Scientist: The starting design is an 84-residue minibinder against the protein ApaG.

Target: MINAPRVCVQIQSFYVESQSEPDEERFVFAYTVTVRNLGRHEVQLLGRYWLITNGNGRQTEVQGEGVVGEQPIIEPGGEFQYTSGAVMETPLGTMEGHYHMVDHQSKAFQVPIPVFRLAIPSLIH

Starting binder: EEPIKLNLQGGNPEVLKKAFEVLKKAYPKYMPKEEFEKYKKEFLKYYKNAENSPEAREAAKRVLIALFIAIILRLYKGGGDFPR

Structure prediction before any mutation:
Amino acid sequence: MINAPRVCVQIQSFYVESQSEPDEERFVFAYTVTVRNLGRHEVQLLGRYWLITNGNGRQTEVQGEGVVGEQPIIEPGGEFQYTSGAVMETPLGTMEGHYHMVDHQSKAFQVPIPVFRLAIPSLIH
Amino acid sequence: EEPIKLNLQGGNPEVLKKAFEVLKKAYPKYMPKEEFEKYKKEFLKYYKNAENSPEAREAAKRVLIALFIAIILRLYKGGGDFPR
Repeated sequence: MINAPRVCVQIQSFYVESQSEPDEERFVFAYTVTVRNLGRHEVQLLGRYWLITNGNGRQTEVQGEGVVGEQPIIEPGGEFQYTSGAVMETPLGTMEGHYHMVDHQSKAFQVPIPVFRLAIPSLIH
Repeated sequence: EEPIKLNLQGGNPEVLKKAFEVLKKAYPKYMPKEEFEKYKKEFLKYYKNAENSPEAREAAKRVLIALFIAIILRLYKGGGDFPR
């Protein structure tokens, strides 16, 4: 119990106007994920699962090995940060999911990714 | 084949400069010089004040992220892993 993995996830996102084409229903967003290891032992991020919901309520699932081509080992007290993107058909949507990880004894566990909103700036005001 | 990595951790001007140099090295495979020069011009516009302005520093960072996303959209153009 005291040696159980403790991992938290923080996300920051923003609209990428330069790569978006609203007239073509193309809305590009970037998101930066920070994964912090608050536990006493290293953990390894092996994969991710995303559930993406657009403004029409249409959902897309994405899963795969690693993040941005990596399966990072995150030391105790350390963090791993990466930036990636999403192409949406609508100017508003959400992302949520989880990471698949292993602890220092190769025991698998999941870390929830809290739901976050993707929205173009005009919809925020 | 090594993925392009964008390190913006800490967000200080030195980190931003290093990230720009990574993208400058990477872009020729993915976009024309003229397109890259637009990102470069925009980055330098904000970067010149990044030491003394948190707002300029944030703006410069966002230009680098936009450039990075432009590159990886072309890298992952069949797209199962990205942009998700």

How does it sit?

Colleague: The structures and outcomes here all come from computation, not measurement. The binder's third helix lies across a target sheet, with R62 and I65 on target F14, I69 on target A30 and S84, and A70 and L73 against target Q19. From the second helix, Y39 hydrogen-bonds to target S18 and Q19. In the binder's tail, D81 forms a salt bridge with target R48, F82 and P83 cover target G85, and R84 reaches target I52 and V62.

Scientist: What happens with three binder changes: A to N at position 70, D to E at 81 and F to H at 82?

Colleague: Predicted affinity falls steeply. The original residues meet target Q19, R48 and G85, but the variant has no reliable placement, so I can't single out a cause.

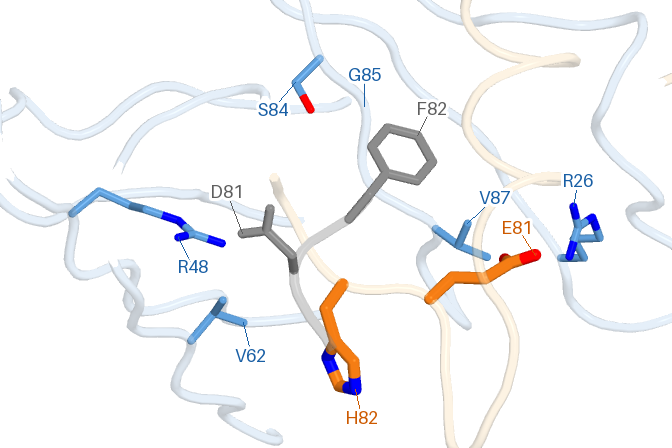
Binder F to H at 82 and D to E at 81, overlaid on the earlier pose near target R48 and G85, with old side chains gray, new ones orange and target residues blue. These views use one predicted model apiece and draw its polar contacts as dashes; the text follows the consensus of the predictions, so the two can differ.

Scientist: And F to R at position 82 alone?

Colleague: That is expected to reduce affinity. The phenylalanine lies on target G85, while the arginine's placement is uncertain. Glycine leaves the strand's backbone exposed, which may suit a flat ring better than a flexible, charged chain.

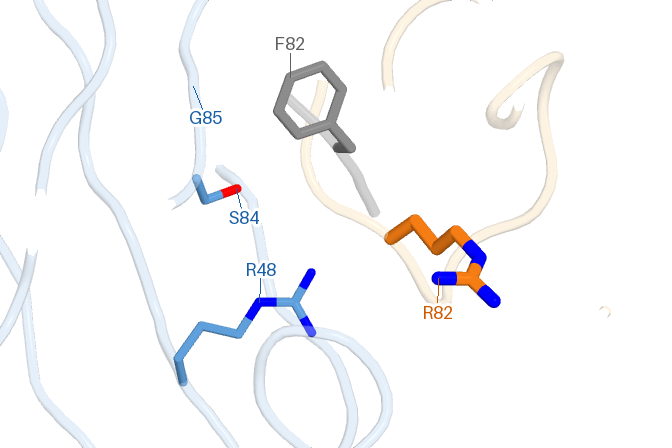
Binder F to R at 82, overlaid on the earlier pose near target R48, S84 and G85.

Scientist: What about I to Y at position 69, in the third helix?

Colleague: The model makes binding much less likely. Isoleucine fits against target A30 and S84, where a long aromatic side chain may be too large, though there is no dependable pose to confirm it.

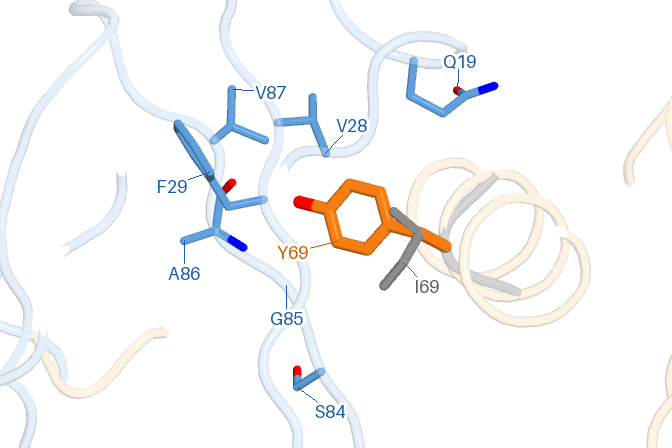
Binder I to Y at 69, overlaid on the earlier pose near target V28, S84 and G85.

Scientist: One turn back, I to F at position 65?

Colleague: Predicted affinity drops sharply. I65 rests on target F14 and T83. The new arrangement is unresolved, but I suspect a rigid ring keeps the helix from settling onto the sheet.

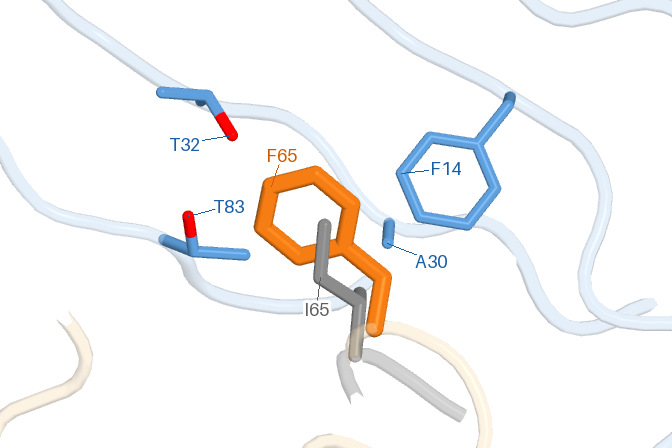
Binder I to F at 65, with target F14, A30, T32 and T83.

Scientist: Take F to L at position 68, P to Q at 83 and R to H at 84.

Colleague: This variant is less likely to bind, by the model. Originally F68 grazes target T83, and the two tail residues meet target G85, I52 and V62. Losing proline might loosen the tail, but the pose is uncertain and the changes can't be separated.

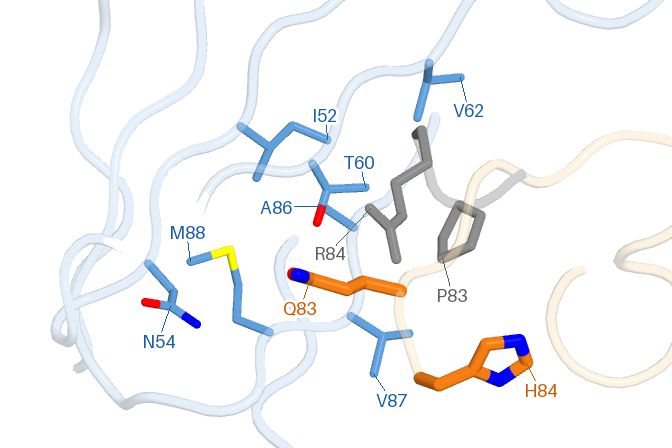
Binder P to Q at 83 and R to H at 84, overlaid on the earlier pose near target I52, V62 and A86.

Scientist: How about K to S at position 5, F to R at 68 and R to Q at 84?

Colleague: A large loss of affinity is expected. Loop residue K5 lies against target E70, and serine gives up both its reach and its complementary charge. With two other interface residues altered and no trustworthy pose, that is only one possible cause.

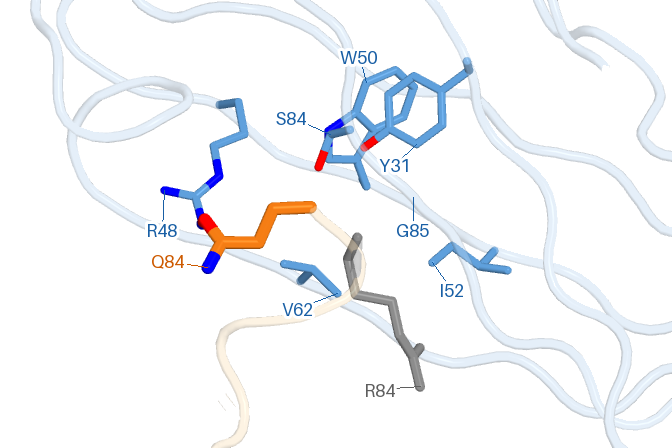
Binder R to Q at 84, with target R48, W50, I52 and V62.

Scientist: And E to Y at position 35, I to M at 69 and D to E at 81?

Colleague: Predicted affinity is about level, so the start remains the baseline. Binder Y35 and R74 gain hydrogen bonds to target Q19, and M69 lies on target V16, A30 and G85, but the salt bridge to target R48 disappears. Gains and losses may cancel.

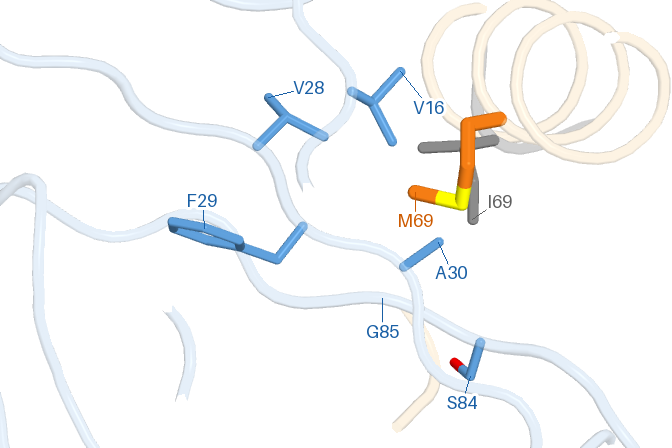
Binder I to M at 69, with target V16, A30 and G85.

Scientist: What does A to L at position 70 do?

Colleague: It lowers predicted affinity. Alanine already touches target Q19, so leucine plausibly crowds that loop, although the variant can't be placed with confidence.

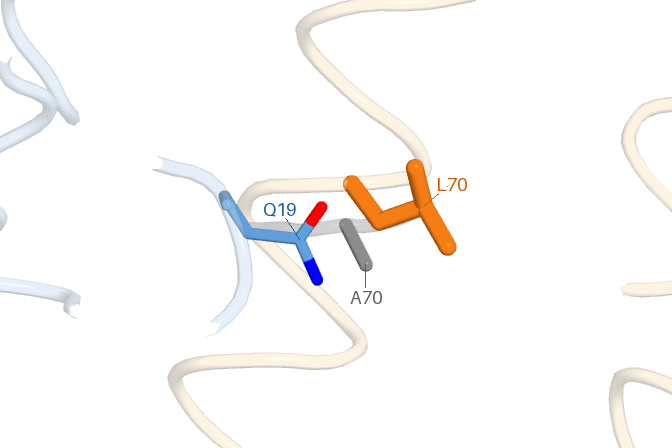
Binder A to L at 70, beside target Q19.

Scientist: And A to G at position 70?

Colleague: Predicted affinity rises greatly, and this becomes the baseline. Glycine only brushes target Q19, which loses its contact with binder L73 but gains hydrogen bonds from binder E35 and R74. In the tail, P83 picks up target Y31. Glycine usually costs helix stability, but here removing a methyl group seems to make room for the glutamine to meet polar partners.

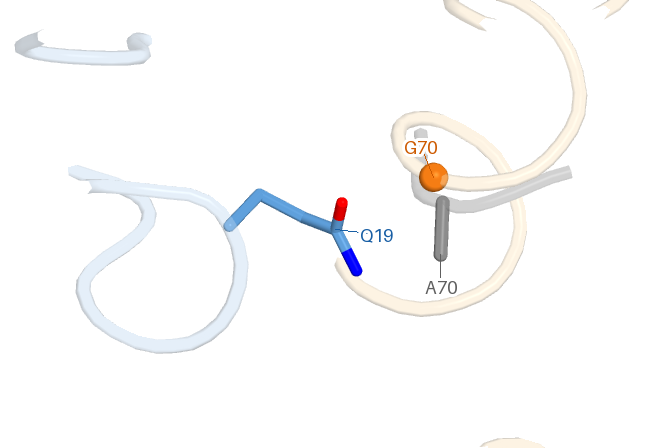
Binder A to G at 70, beside target Q19.

Scientist: From there, L to M at position 73?

Colleague: Binding becomes less likely, by the model. Leucine spans target V28 and V87, whereas methionine keeps only V28. The tail also loses D81's hydrogen bond to target R48 and P83's contact with target V62. A branched side chain may fill the space between the valines better.

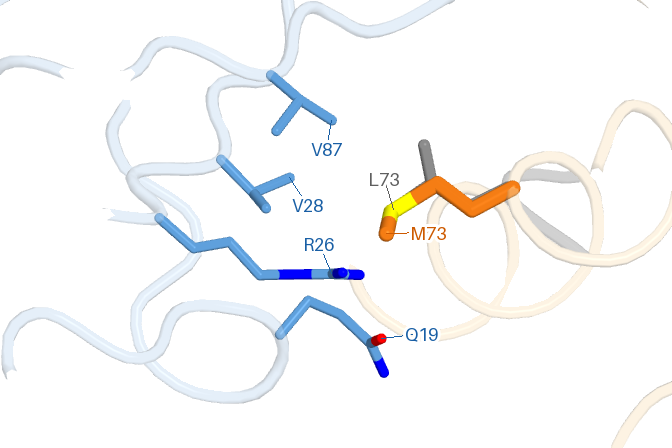
Binder L to M at 73, with target V28 and V87.

Scientist: At the tail's tip, R to V at position 84?

Colleague: Expected affinity hardly moves, so arginine stays. It makes backbone hydrogen bonds with target Y31 and S84, but sits near the like-charged target R48. Valine instead nestles among hydrophobic target residues, including W50, I52 and V62, while binder P83 loses W50 and V62. One residue seems to take over from the other.

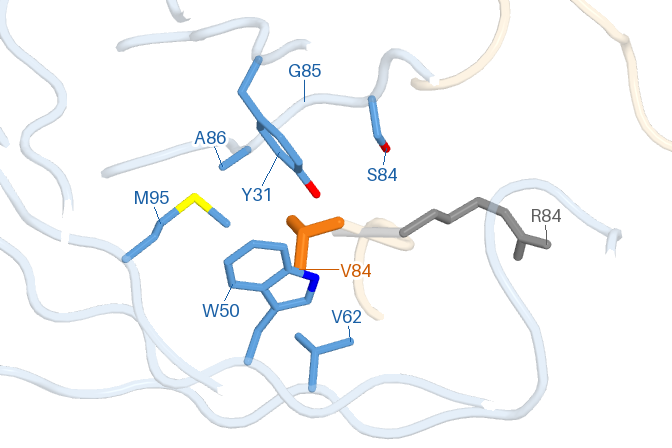
Binder R to V at 84, with target Y31, W50, V62 and M95.

Scientist: What about F to Y at position 68?

Colleague: That is expected to enhance affinity, and it is carried forward. Phenylalanine skims target T83; tyrosine skims both that and target V68, and binder R84 now leans on target R48. A hydroxyl may suit this edge of the interface, though such light contacts don't fully explain the gain.

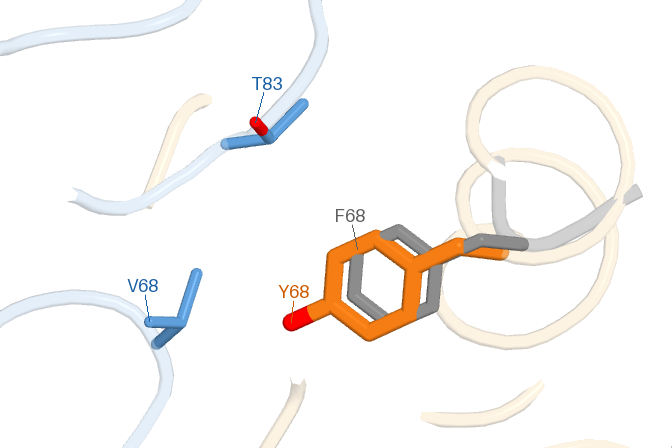
Binder F to Y at 68, with target V68 and T83.

Scientist: Consider R to W at position 62, I to V at 65 and F to N at 82.

Colleague: Predicted affinity falls a long way. Binder W62 keeps target F14, but V65 loses target F14 and T83, and N82 makes only glancing contacts where phenylalanine covered target G85 and A86. New contacts elsewhere, including a salt bridge from K5 to target E70, apparently can't compensate.

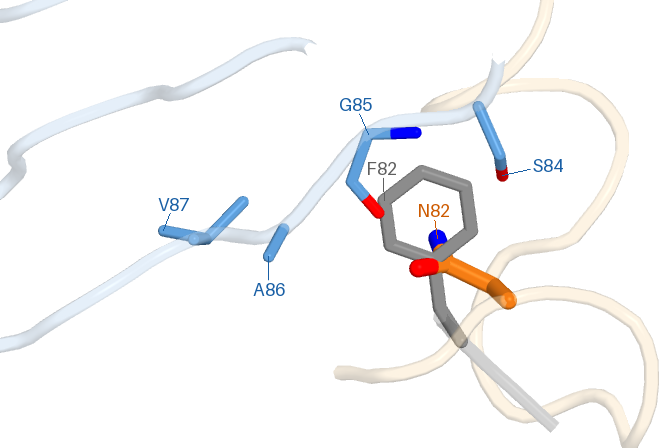
Binder F to N at 82, with target G85 and A86.

Scientist: And I to L at position 72, in the third helix?

Colleague: Modelled affinity is essentially unchanged, and the baseline stands. A faint contact shifts from target S84 and G85 to T83. Binder Y68 and L73 gain packing while the tail loses some, perhaps an even trade.

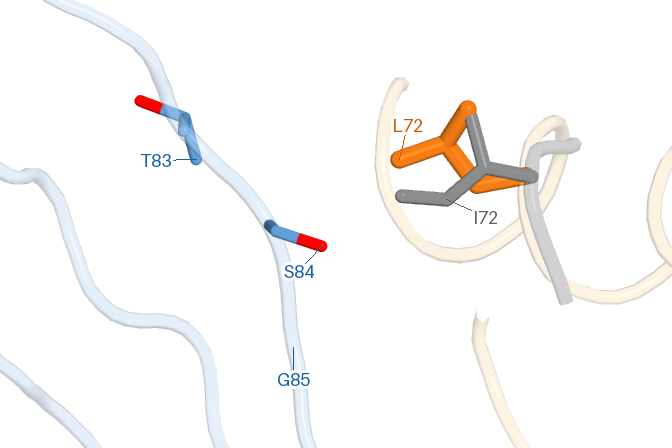
Binder I to L at 72, with target T83, S84 and G85.

Scientist: What of R to I at position 62, A to E at 66 and Y to E at 76?

Colleague: Together they are expected to reduce affinity. Binder I62 still meets target F14, and E66 gains a hydrogen bond to target S18, but E76 gives up tyrosine's light touch on target V68 and G69. Binder K5, I65 and D81 also lose contacts, which may outweigh the new bond.

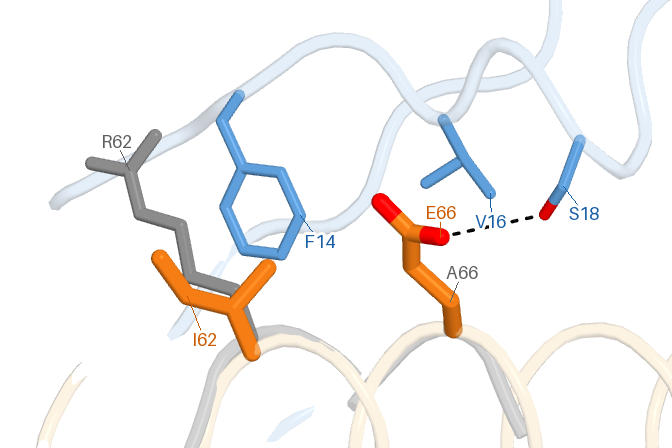
Binder A to E at 66 and R to I at 62, with target F14, V16 and S18.

Scientist: How about I to P at position 4, A to S at 66 and I to L at 72?

Colleague: Predicted affinity rises, and all three join the baseline. Position 4 makes no lasting contact either way, and S66, like alanine, only grazes the target loop around S18. Binder L72 and P3 now rest on target V68, Y68 on target T83, and L73 on target Q19. Since leucine alone was neutral, the gain seems to need one or both companions; proline might steady the binder's opening loop.

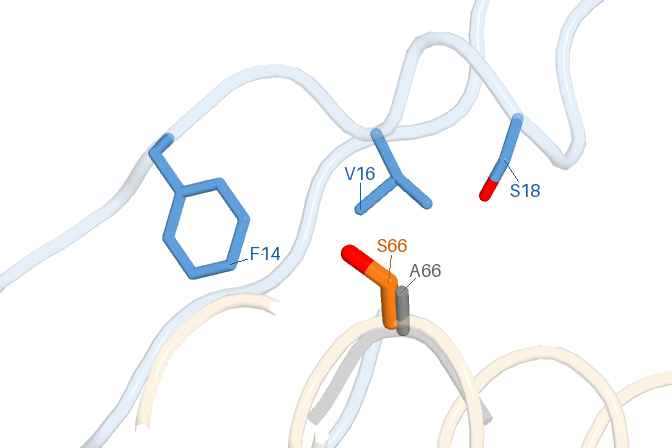
Binder A to S at 66, with target F14, V16 and S18.

Scientist: Then L to H at position 8, E to H at 35 and L to N at 72?

Colleague: By the model, this variant is far less likely to bind. Loop residue H8 gains a hydrogen bond to target T83, but H35 loses the one to target Q19, and both N72 and P3 lose touch with target V68. Giving up polar and hydrophobic anchors together probably costs more than histidine adds.

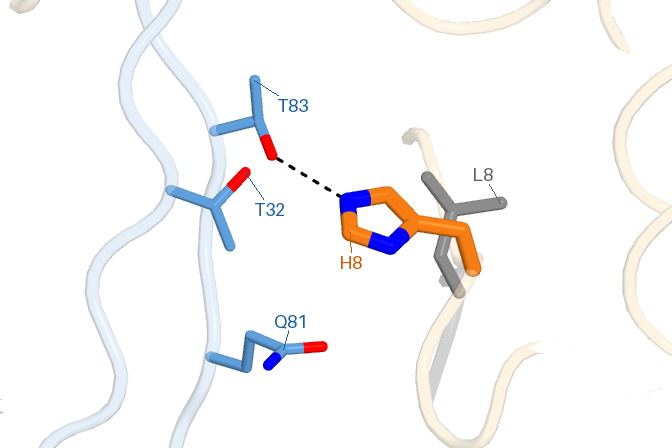
Binder L to H at 8, with target T32, Q81 and T83.

Scientist: And L to K at position 8, Y to E at 68 and F to M at 82?

Colleague: Predicted affinity plunges. Binder K8 stays marginal near target Q81, E68 leaves target T83, and M82 keeps target G85 but not A86. Binder P3 and L72 also come off target V68. Removing both rings may leave too little flat surface against the sheet.

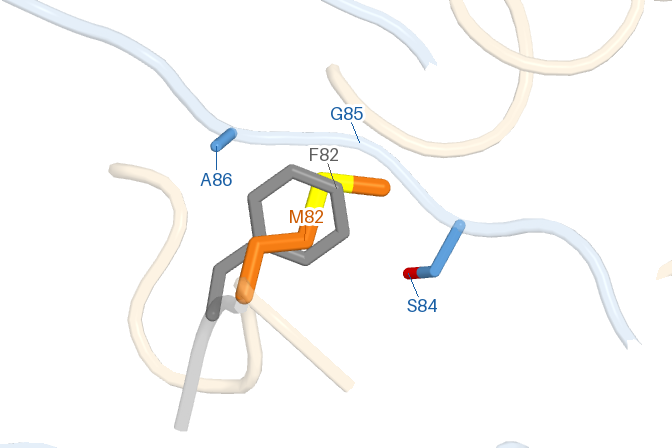
Binder F to M at 82, with target S84, G85 and A86.

Scientist: What does L to E at position 73 give?

Colleague: Affinity is predicted to fall. Glutamate forms a salt bridge with target R26 but abandons leucine's packing on target Q19 and V28, and binder I65, P83 and R84 lose contacts too. The charge pair probably can't replace that nonpolar fit.

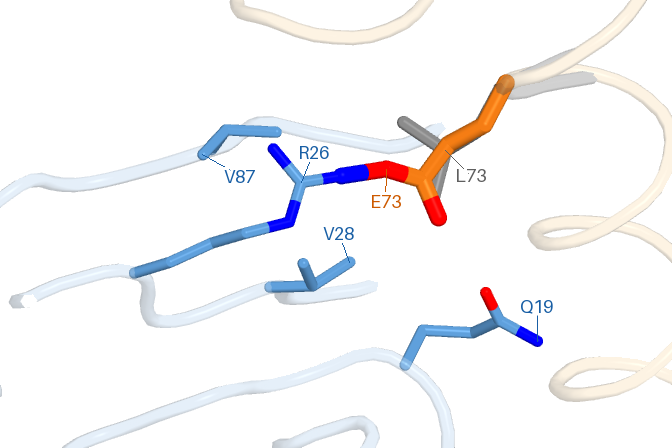
Binder L to E at 73, with target Q19, R26 and V28.

Scientist: Which design comes out best overall?

Colleague: The one carrying I to P at position 4, A to S at 66, F to Y at 68, A to G at 70 and I to L at 72. Its interface is confidently modelled, and its predicted affinity is far above the start's.

Its sequence: EEPPKLNLQGGNPEVLKKAFEVLKKAYPKYMPKEEFEKYKKEFLKYYKNAENSPEAREAAKRVLISLYIGILLRLYKGGGDFPR

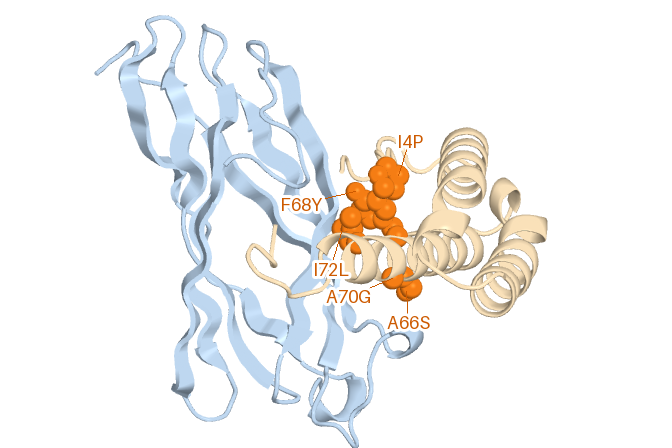
The whole final complex, with the target pale blue, the binder pale orange and side chains that differ from the start as orange spheres.

Scientist: So what does ApaG want from a binder?

Colleague: The predictions favor room and polar partners for target Q19: glycine at binder position 70, with E35, Y39 and R74 supplying hydrogen bonds. Along the sheet they favor branched hydrophobic side chains, with I65 on target F14 and T83, I69 on target A30 and S84, L72 on target V68 and L73 on target V28, joined by the ring of Y68 on target T83. In the tail, they favor F82 over target G85 and A86, and P83 in the hydrophobic patch around target Y31, W50 and I52. Binder position 84 accepts either arginine or valine.

They disfavor aromatic bulk at binder positions 65 and 69, a larger residue at 70, methionine or glutamate at 73, and arginine at 82. Nor do they tend to reward a new hydrogen bond or salt bridge that comes at the expense of existing packing.